Reading edits to an antibody against a molybdopterin synthase sulfur carrier subunit

The target is the molybdopterin synthase sulfur carrier subunit from Bacteria candidate phyla, or possibly one domain of it.

Target sequence: MNVNVYIPTPFRRATNNKDVVSLDAPDVRGLLDGLEARFEGLRGLVRNEQGEVHHHVNIYVNSEAIESLAGLATSLKDGDEVSIIPALAGGGPALAGGGTPSTRN

Starting antibody Fv, numbered sequentially along each chain: VH: EVQLQQSGPELVRPGASMKISCKASGYRFKFYYMNWVKQSHGKNLEWIGLILPIGGETSYNQKFKGKATLTVDKSSSTAYMELLSLTSEDSAVYYCARMDGHDYFYFTINYWGQGTTLTVSS VL: QAVVTQESALTTSPGETVTLTCRSSTGAVTTGNYANWVQEKPDHLFTGLIGGTSNRNPGVPARFSGSLIGDKAALTITGAQTEDEAIYFCALWYSKQWVFGGGTKLTVL

Co-folded model of the target and the binder:
Amino acid sequence: MNVNVYIPTPFRRATNNKDVVSLDAPDVRGLLDGLEARFEGLRGLVRNEQGEVHHHVNIYVNSEAIESLAGLATSLKDGDEVSIIPALAGGGPALAGGGTPSTRN
Amino acid sequence: EVQLQQSGPELVRPGASMKISCKASGYRFKFYYMNWVKQSHGKNLEWIGLILPIGGETSYNQKFKGKATLTVDKSSSTAYMELLSLTSEDSAVYYCARMDGHDYFYFTINYWGQGTTLTVSS
Amino acid sequence: QAVVTQESALTTSPGETVTLTCRSSTGAVTTGNYANWVQEKPDHLFTGLIGGTSNRNPGVPARFSGSLIGDKAALTITGAQTEDEAIYFCALWYSKQWVFGGGTKLTVL
Repeated sequence: MNVNVYIPTPFRRATNNKDVVSLDAPDVRGLLDGLEARFEGLRGLVRNEQGEVHHHVNIYVNSEAIESLAGLATSLKDGDEVSIIPALAGGGPALAGGGTPSTRN
Repeated sequence: EVQLQQSGPELVRPGASMKISCKASGYRFKFYYMNWVKQSHGKNLEWIGLILPIGGETSYNQKFKGKATLTVDKSSSTAYMELLSLTSEDSAVYYCARMDGHDYFYFTINYWGQGTTLTVSS
Repeated sequence: QAVVTQESALTTSPGETVTLTCRSSTGAVTTGNYANWVQEKPDHLFTGLIGGTSNRNPGVPARFSGSLIGDKAALTITGAQTEDEAIYFCALWYSKQWVFGGGTKLTVL
């Protein structure tokens, strides 16, 4: 499944200043695996060493946060847009994250 | 270049509702938080709330729950704030302001609209 | 509800260094408050200067710097210029909301 991935400003140094990258992947986990394989500098930025998405990062498939879907197992189809967005700390699903994301993993 | 163009000044009667628009250009609208801010005559700023356009998620200052409703139209890159049940205390200048997450932890309210003056006149 | 407090007014001269402060009623300001500094010039012209405590926005002159000093956020203008005469607001993030300070009117004489 060919998808476009939006790369937030803080991570663009690792993607040669590209804000959108295209990859083939069957699900979100596979997409992140492919991104990290293609752009070694992304390792550790989106996911921790245990393969979990950092609390200070939100991932959307089209317009829905993956927490409202199947998480990393969310299936992808051709033309899907996956967006990686820094989370602002606070309440609400799309604004999820603790009080001080920079000091809490 | 990033620009936020707000709708023009409004004169309204008490009890009415009104909607302020904020047209964004020069960036990928759906990926950046949009804040709304009230400036009263004493030059004080009050944060009203924010919206993340991609999912439509909002957070509000408790003071403005029931007063303000934030929405977006992603196809026109336009943010909206509707104010309900207007009184003279709602007379102020209202701003939209984009927020960015530079370097992971640098949430920055960086670009501001020109402001929309609202006058509620009995 | 948190209150954010700033000096109401400060006066400086061209070439001098001036520091504006931003205090939280809830305790020491931390990096998790994402301290922001915003400049208001005449006719409601707002410009974001600093976010996330110390990150300068593109195009903002290097004389503006942000930091934490003691238990407060601070905006330092090193070598103030006459065009820096403005009102400066800080904003602090508290879990679910931004709270603005009352603003500091900086006069440059």

All structures and changes in binding here come from computation, not from laboratory measurement.

VH G101, in CDR-H3, only grazes the target's P86. What does VH G101->I do?

Prediction: The mutant is predicted to bind more tightly and becomes the incumbent, the design on which further edits are made. VH I101 rests against P86, probably filling space that glycine leaves empty. The antibody resettles: VH Y33 hydrogen-bonds to the P86 backbone and VH L50 reaches target L88, while VH Y104 leaves target F11 and H56.

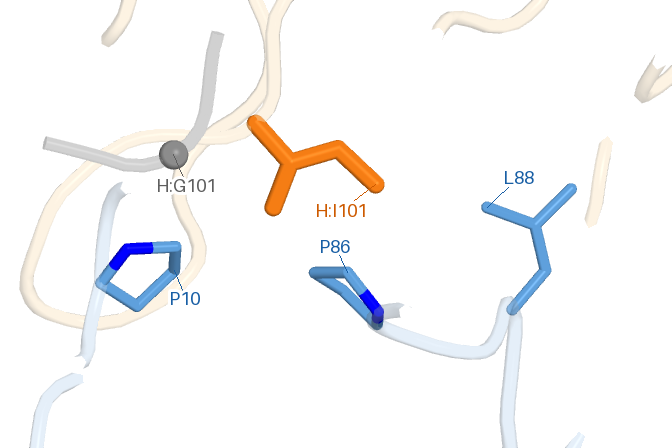
VH G101->I near target P10, P86 and L88, with the old side chain gray, the new one orange and target residues blue, as in all the close-ups. These views use one predicted model apiece and draw its polar contacts as dashes; only those that persist from model to model count as bonds in the text.

VH F31 in CDR-H1 lies against target Y6 and I85, VH F107 in CDR-H3 covers target L88, and VL K96 in CDR-L3 brushes that leucine. What follows from VH F31->P, VH F107->E and VL K96->P together?

Prediction: The set is predicted to be neutral, so the incumbent stays. VH P31 keeps Y6 but loses I85, and VL P96 makes no lasting contact. VH E107 still meets L88 and adds a hydrogen bond to the target's A89 backbone, while VH Y33 loses its bond to P86. Gains and losses may cancel.

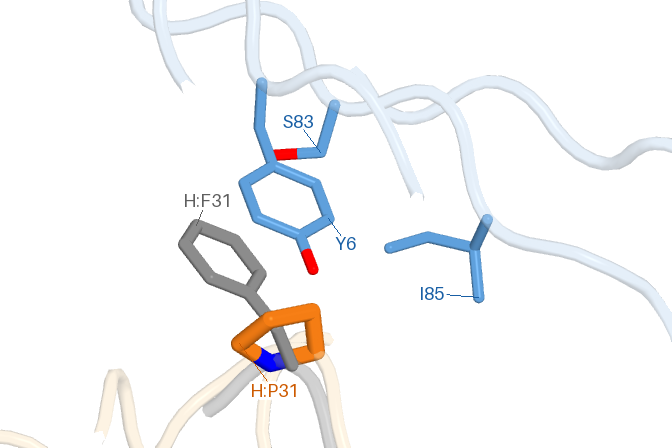
VH F31->P beside target Y6, S83 and I85.

What if VH F107->E is made alone, replacing the ring that covers target L88?

Prediction: The edit is predicted to be tolerated, with no gain, and is not kept. Glutamate's methylene groups lie against L88 while it hydrogen-bonds to the target's A89 backbone, which seems a fair exchange for the aromatic ring.

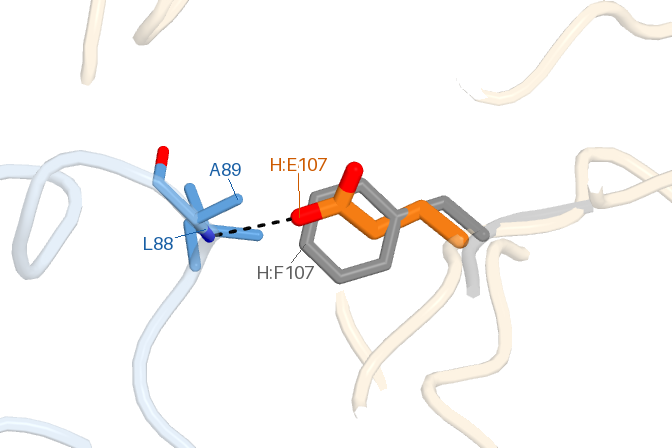
VH F107->E beside target L88 and A89.

VH I54, in CDR-H2, touches target Y60 and S63. How does VH I54->H fare?

Prediction: This mutant is predicted to bind much more weakly and is discarded. VH H54 hydrogen-bonds to target S63 and S83 and touches I85, but gives up Y60. VH E57 also stops leaning on Y60, and VH F31 leaves I85. The new polar bonds apparently cannot repay the disturbed packing.

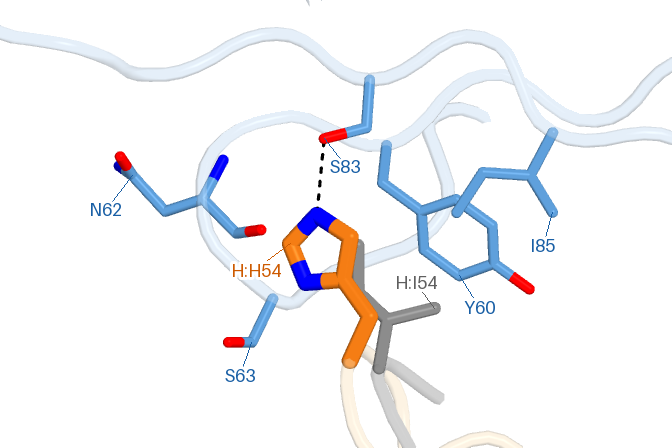
VH I54->H among target Y60, S63, S83 and I85.

VH F31 contacts target Y6 and I85, while in CDR-H2, VH L50 meets target L88 and VH L52 meets I85. What comes of VH F31->M, VH L50->V and VH L52->F?

Prediction: The trio underperforms badly in silico and is dropped. VH M31 and VH F52 retain the old partners, and the methionine adds target P8. The shorter VH V50 scarcely reaches L88, however, and VH E57 no longer rests on target Y60. Poorer hydrophobic fit may be responsible, though no single edit can be blamed.

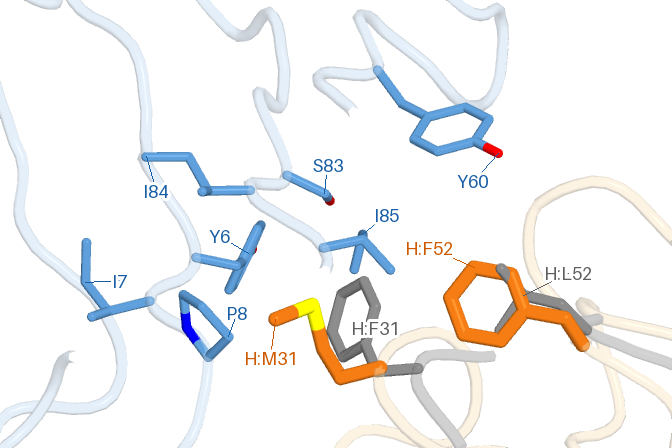
VH F31->M and VH L52->F near target Y6, P8, Y60 and I85.

In CDR-H3, VH D103 forms a salt bridge with target R13, and VH F105 nestles among target P10, F11, H56 and P86. VL S95 in CDR-L3 has no regular partner. What about VH D103->P, VH F105->D and VL S95->D?

Prediction: These edits are predicted to be deleterious and are not retained. VH P103 takes over P10, H56 and P86 but cannot form the salt bridge, and neither new aspartate engages the target. Losing both a charge pair and a ring suited to this largely nonpolar patch is the likely cost.

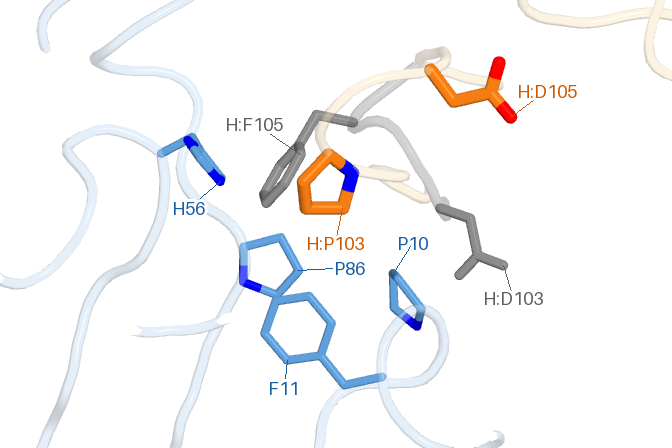
VH F105->D and VH D103->P near target P10, F11, H56 and P86, with the earlier binder laid onto the new pose.

VH Y33 in CDR-H1 contacts target L88 and hydrogen-bonds to the P86 backbone. VH I54 touches target Y60 and S63, and VL G32 in CDR-L1 skims target A94. What is the effect of VH Y33->F, VH I54->T and VL G32->Q?

Prediction: Weaker binding is predicted, and the incumbent stands. VH F33 keeps L88 but lacks the hydroxyl for the hydrogen bond. VH T54 still meets Y60, adding target I85 and a backbone bond to S63, while VL Q32 only skims target G97 and G98. The missing hydroxyl or the smaller, more polar threonine could account for the decline.

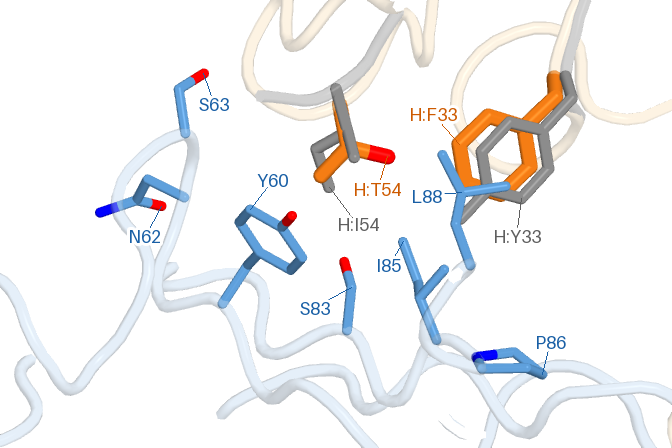
VH I54->T and VH Y33->F near target Y60, S63, I85, P86 and L88.

VH F31 sits against target Y6 and I85, VH T108 in CDR-H3 has no consistent target contact, and VL K96 brushes target L88. How do VH F31->P, VH T108->E and VL K96->P perform?

Prediction: The mutant outperforms the incumbent in silico and replaces it. VH P31 holds only Y6, VH E108 stays clear of the target, and VL P96 remains marginal. The antibody shifts so that VH R28 lies along target D19 and V20 and VH I54 makes a backbone hydrogen bond to target S63. The benefit may be indirect, through loop shape. The same prolines brought no gain alongside VH F107->E, but VH T108->E is never tested alone, so credit stays with the set.

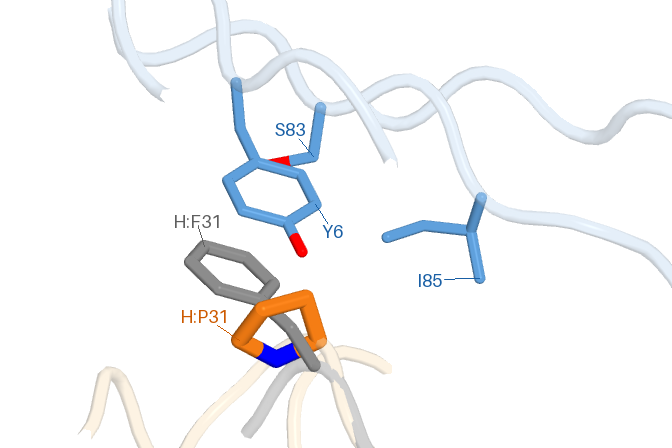
VH F31->P next to target Y6, S83 and I85.

VH R28 in CDR-H1 spans target Y6, D19 and V20, forming a salt bridge with D19. VH Y33 and VH F107 both contact target L88. What happens with VH R28->I, VH Y33->K and VH F107->D?

Prediction: The combination is predicted to be severely damaging and is rejected. The antibody cannot be placed reliably, so new contacts cannot be read. Plausibly, removing the salt bridge while swapping the rings beside a leucine for charges takes away too much.

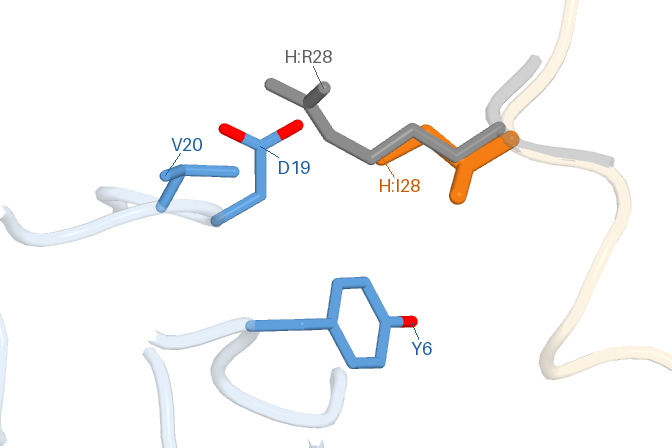
VH R28->I with target Y6, D19 and V20.

VH L50 rests against target L88, which VL P96 just brushes. VH Y104 in CDR-H3 lightly touches target A94, L95, T100 and P101. Where do VH L50->Q, VH Y104->F and VL P96->L lead?

Prediction: Much weaker binding is predicted, and the edits are set aside. VH Q50 and VL L96 hardly reach L88, and VH F104 only grazes target T100 and S102. The framework's VH K74 also loses its hydrogen bond to target S63. As with valine earlier, replacing VH L50 loosens contact with L88, which suggests that leucine fits best, though neither replacement is isolated.

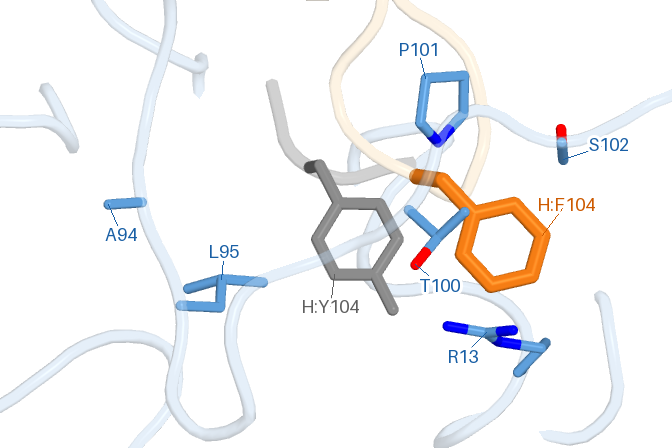
VH Y104->F near target A94, L95, T100, P101 and S102.

VH F107 still covers target L88, but the incumbent now carries VH P31, VH E108 and VL P96. What does VH F107->E do in this setting?

Prediction: Here the edit is predicted to be deleterious, and it is not adopted. VH E107 abandons L88 for a salt bridge with target R104, and VH Y104 displaces VH F105 from target P10 and F11. The neighboring VH E108 may alter how the loop sits. Glutamate seems an adequate substitute only while it stays by L88 and A89.

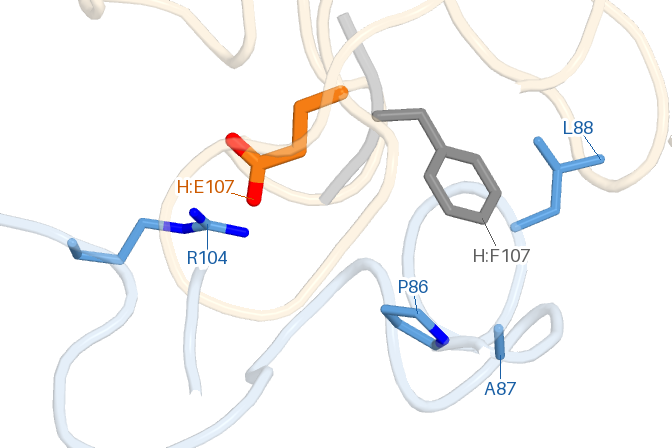
VH F107->E near target P86, L88 and R104.

VH G55 in CDR-H2 skims target Y60 and S63, VH I101 presses against target P10 and P86, and VL N57 in CDR-L2 has no stable partner. What results from VH G55->K, VH I101->P and VL N57->R?

Prediction: The mutant underperforms by a wide margin in silico and is abandoned. No trustworthy bound arrangement emerges. Proline may distort CDR-H3, or lysine may crowd a spot suited to glycine, but there are no contacts to decide the matter.

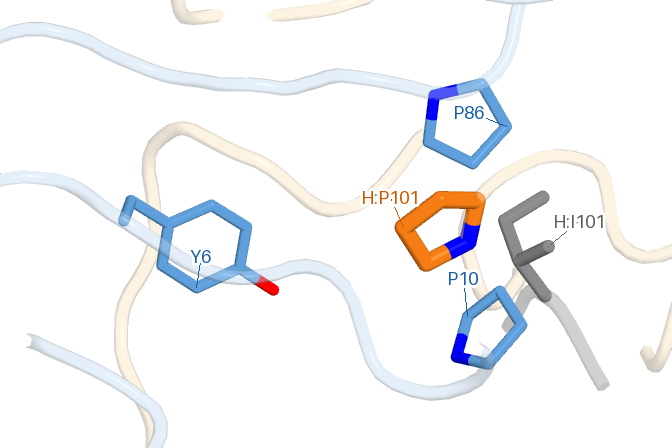
VH I101->P near target Y6, P10 and P86, with the mutant laid onto the earlier design's pose.

VH R28 pairs with target D19 and lies along Y6 and V20. Nearby, VH Y32 grazes target Y6, T9 and R12, while VL S95 grazes target L88 and A89. How do VH R28->M, VH Y32->W and VL S95->G fare?

Prediction: They are predicted to be strongly deleterious, leaving the incumbent in place. VH M28 retains only Y6, VH W32 gains nothing, and VL G95 loses touch with the target. VL W93 also comes off L88. That loss and the missing D19 salt bridge are both plausible causes.

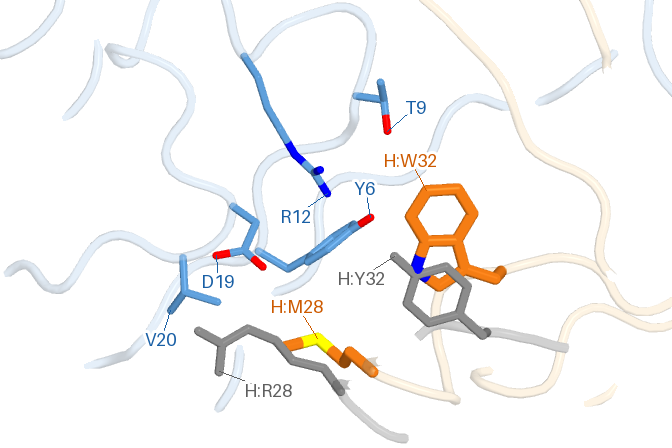
VH R28->M and VH Y32->W near target Y6, T9, R12, D19 and V20.

What does VH Y32->T do alone, given the tyrosine's light contact with target Y6, T9 and R12?

Prediction: The edit is predicted to be neutral and is not carried forward. VH T32 has no lasting partner. VH P31 and VH I54 pick up target I85, while VH R28 leaves target V20. The tyrosine ring appears to contribute little here.

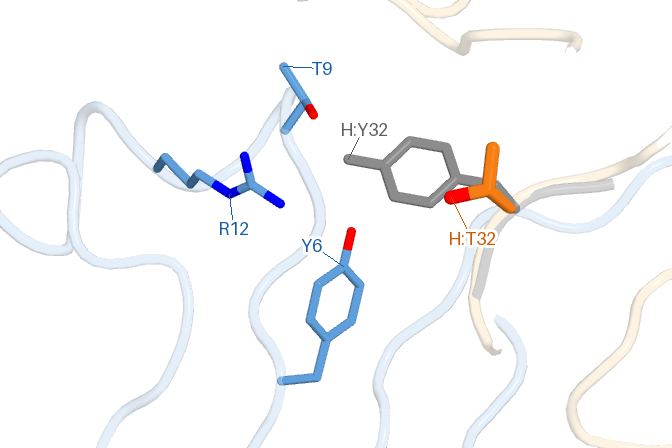
VH Y32->T beside target Y6, T9 and R12.

In CDR-H3, VH Y106 and VH N110 make no sustained target contact, and VH F107 covers target L88. What is the result of VH Y106->T, VH F107->E and VH N110->D?

Prediction: The set is predicted to be advantageous, and this mutant becomes the incumbent. VH E107 lies against L88 and hydrogen-bonds to the target's A89 backbone, as does VL W93. VH T106 grazes target P101, and VH D110 stays out of contact. VH D100 and VH H102 now engage target T9, although contacts with target P10 are lost. Since the glutamate alone underperformed in this background, its companions probably help seat the loop.

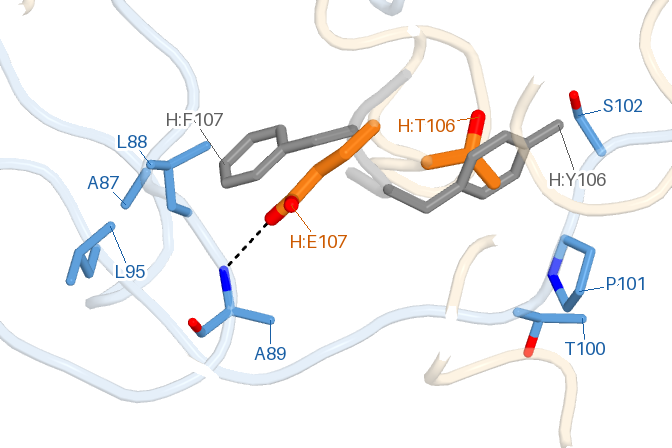
VH F107->E and VH Y106->T near target L88, A89 and P101.

VH E107 now touches target L88 and bonds to the A89 backbone. What about VH E107->D?

Prediction: The mutant is predicted to bind more weakly, so glutamate stays. VH D107 only brushes L88 and A89. It has the same charge but is one methylene shorter, which suggests that reach matters here.

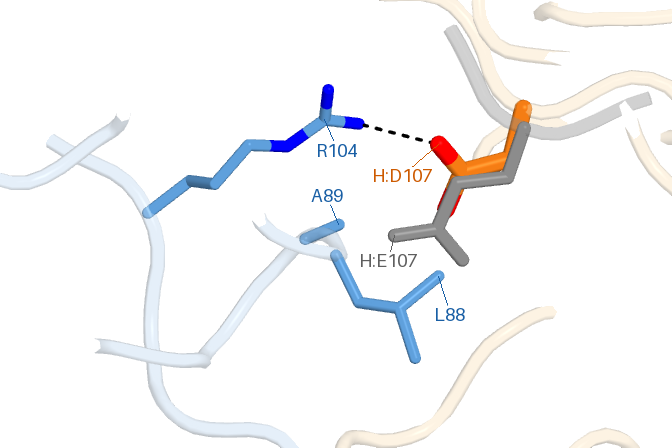
VH E107->D near target L88, A89 and R104.

VH K30 in CDR-H1 forms a salt bridge with target E81, VH Y104 rests on target P101, and VL R56 in CDR-L2 has no regular target partner. What comes of VH K30->S, VH Y104->L and VL R56->M?

Prediction: The mutant underperforms in silico and is not kept. VH S30 and VL M56 do not engage the target, and VH L104 moves to target H56. VH F105 leaves target F11, and VH M99 leaves target L88. The lost salt bridge and the rearranged CDR-H3 may both contribute.

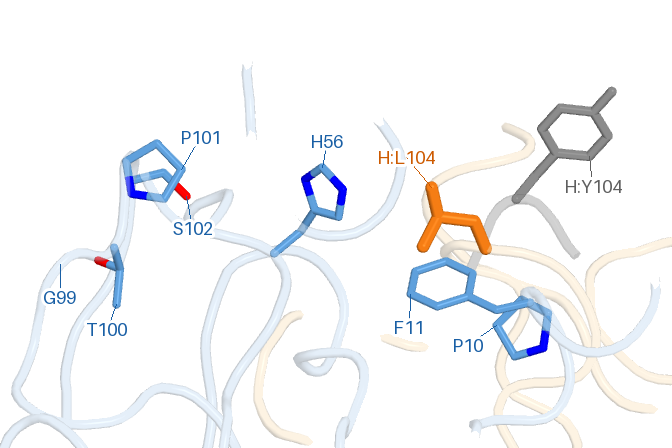
VH Y104->L near target F11, H56 and P101.

The best design overall carries VH F31->P, VH G101->I, VH Y106->T, VH F107->E, VH T108->E, VH N110->D and VL K96->P. Its interface is modelled with confidence, and it is predicted to bind far more tightly than the start.

Final sequence: VH: EVQLQQSGPELVRPGASMKISCKASGYRFKPYYMNWVKQSHGKNLEWIGLILPIGGETSYNQKFKGKATLTVDKSSSTAYMELLSLTSEDSAVYYCARMDIHDYFTEEIDYWGQGTTLTVSS VL: QAVVTQESALTTSPGETVTLTCRSSTGAVTTGNYANWVQEKPDHLFTGLIGGTSNRNPGVPARFSGSLIGDKAALTITGAQTEDEAIYFCALWYSPQWVFGGGTKLTVL

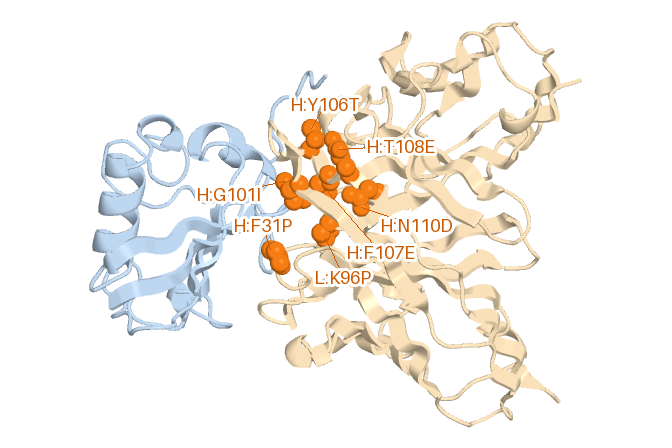
The whole final complex, with the target pale blue, the binder pale orange and side chains that differ from the start as orange spheres.

The predictions favor a binder that surrounds the target's P86 to A89 loop. Target L88 takes nonpolar contact from VH Y33, VH L50, VH M99, VH I101 and VL W93, and the backbone around it offers hydrogen bonds. VH position 101 does better with isoleucine than with glycine. VH position 107 needs enough length to reach L88: phenylalanine serves, and glutamate can also bond to A89 when the surrounding loop suits it.

Around that center, the modelled interface favors an aromatic VH F105 against target F11, H56 and P86, and aliphatic VH L52 and VH I54 against target Y60. Complementary charges line the edges, with VH R28 opposite target D19, VH K30 opposite target E81 and VH D103 opposite target R13, although the evidence for these comes from combined edits.

The predictions argue against histidine at VH 54, aspartate at VH 107, and edits that loosen the packing around target L88 or Y60. A new hydrogen bond or salt bridge does not appear to be worth that loss.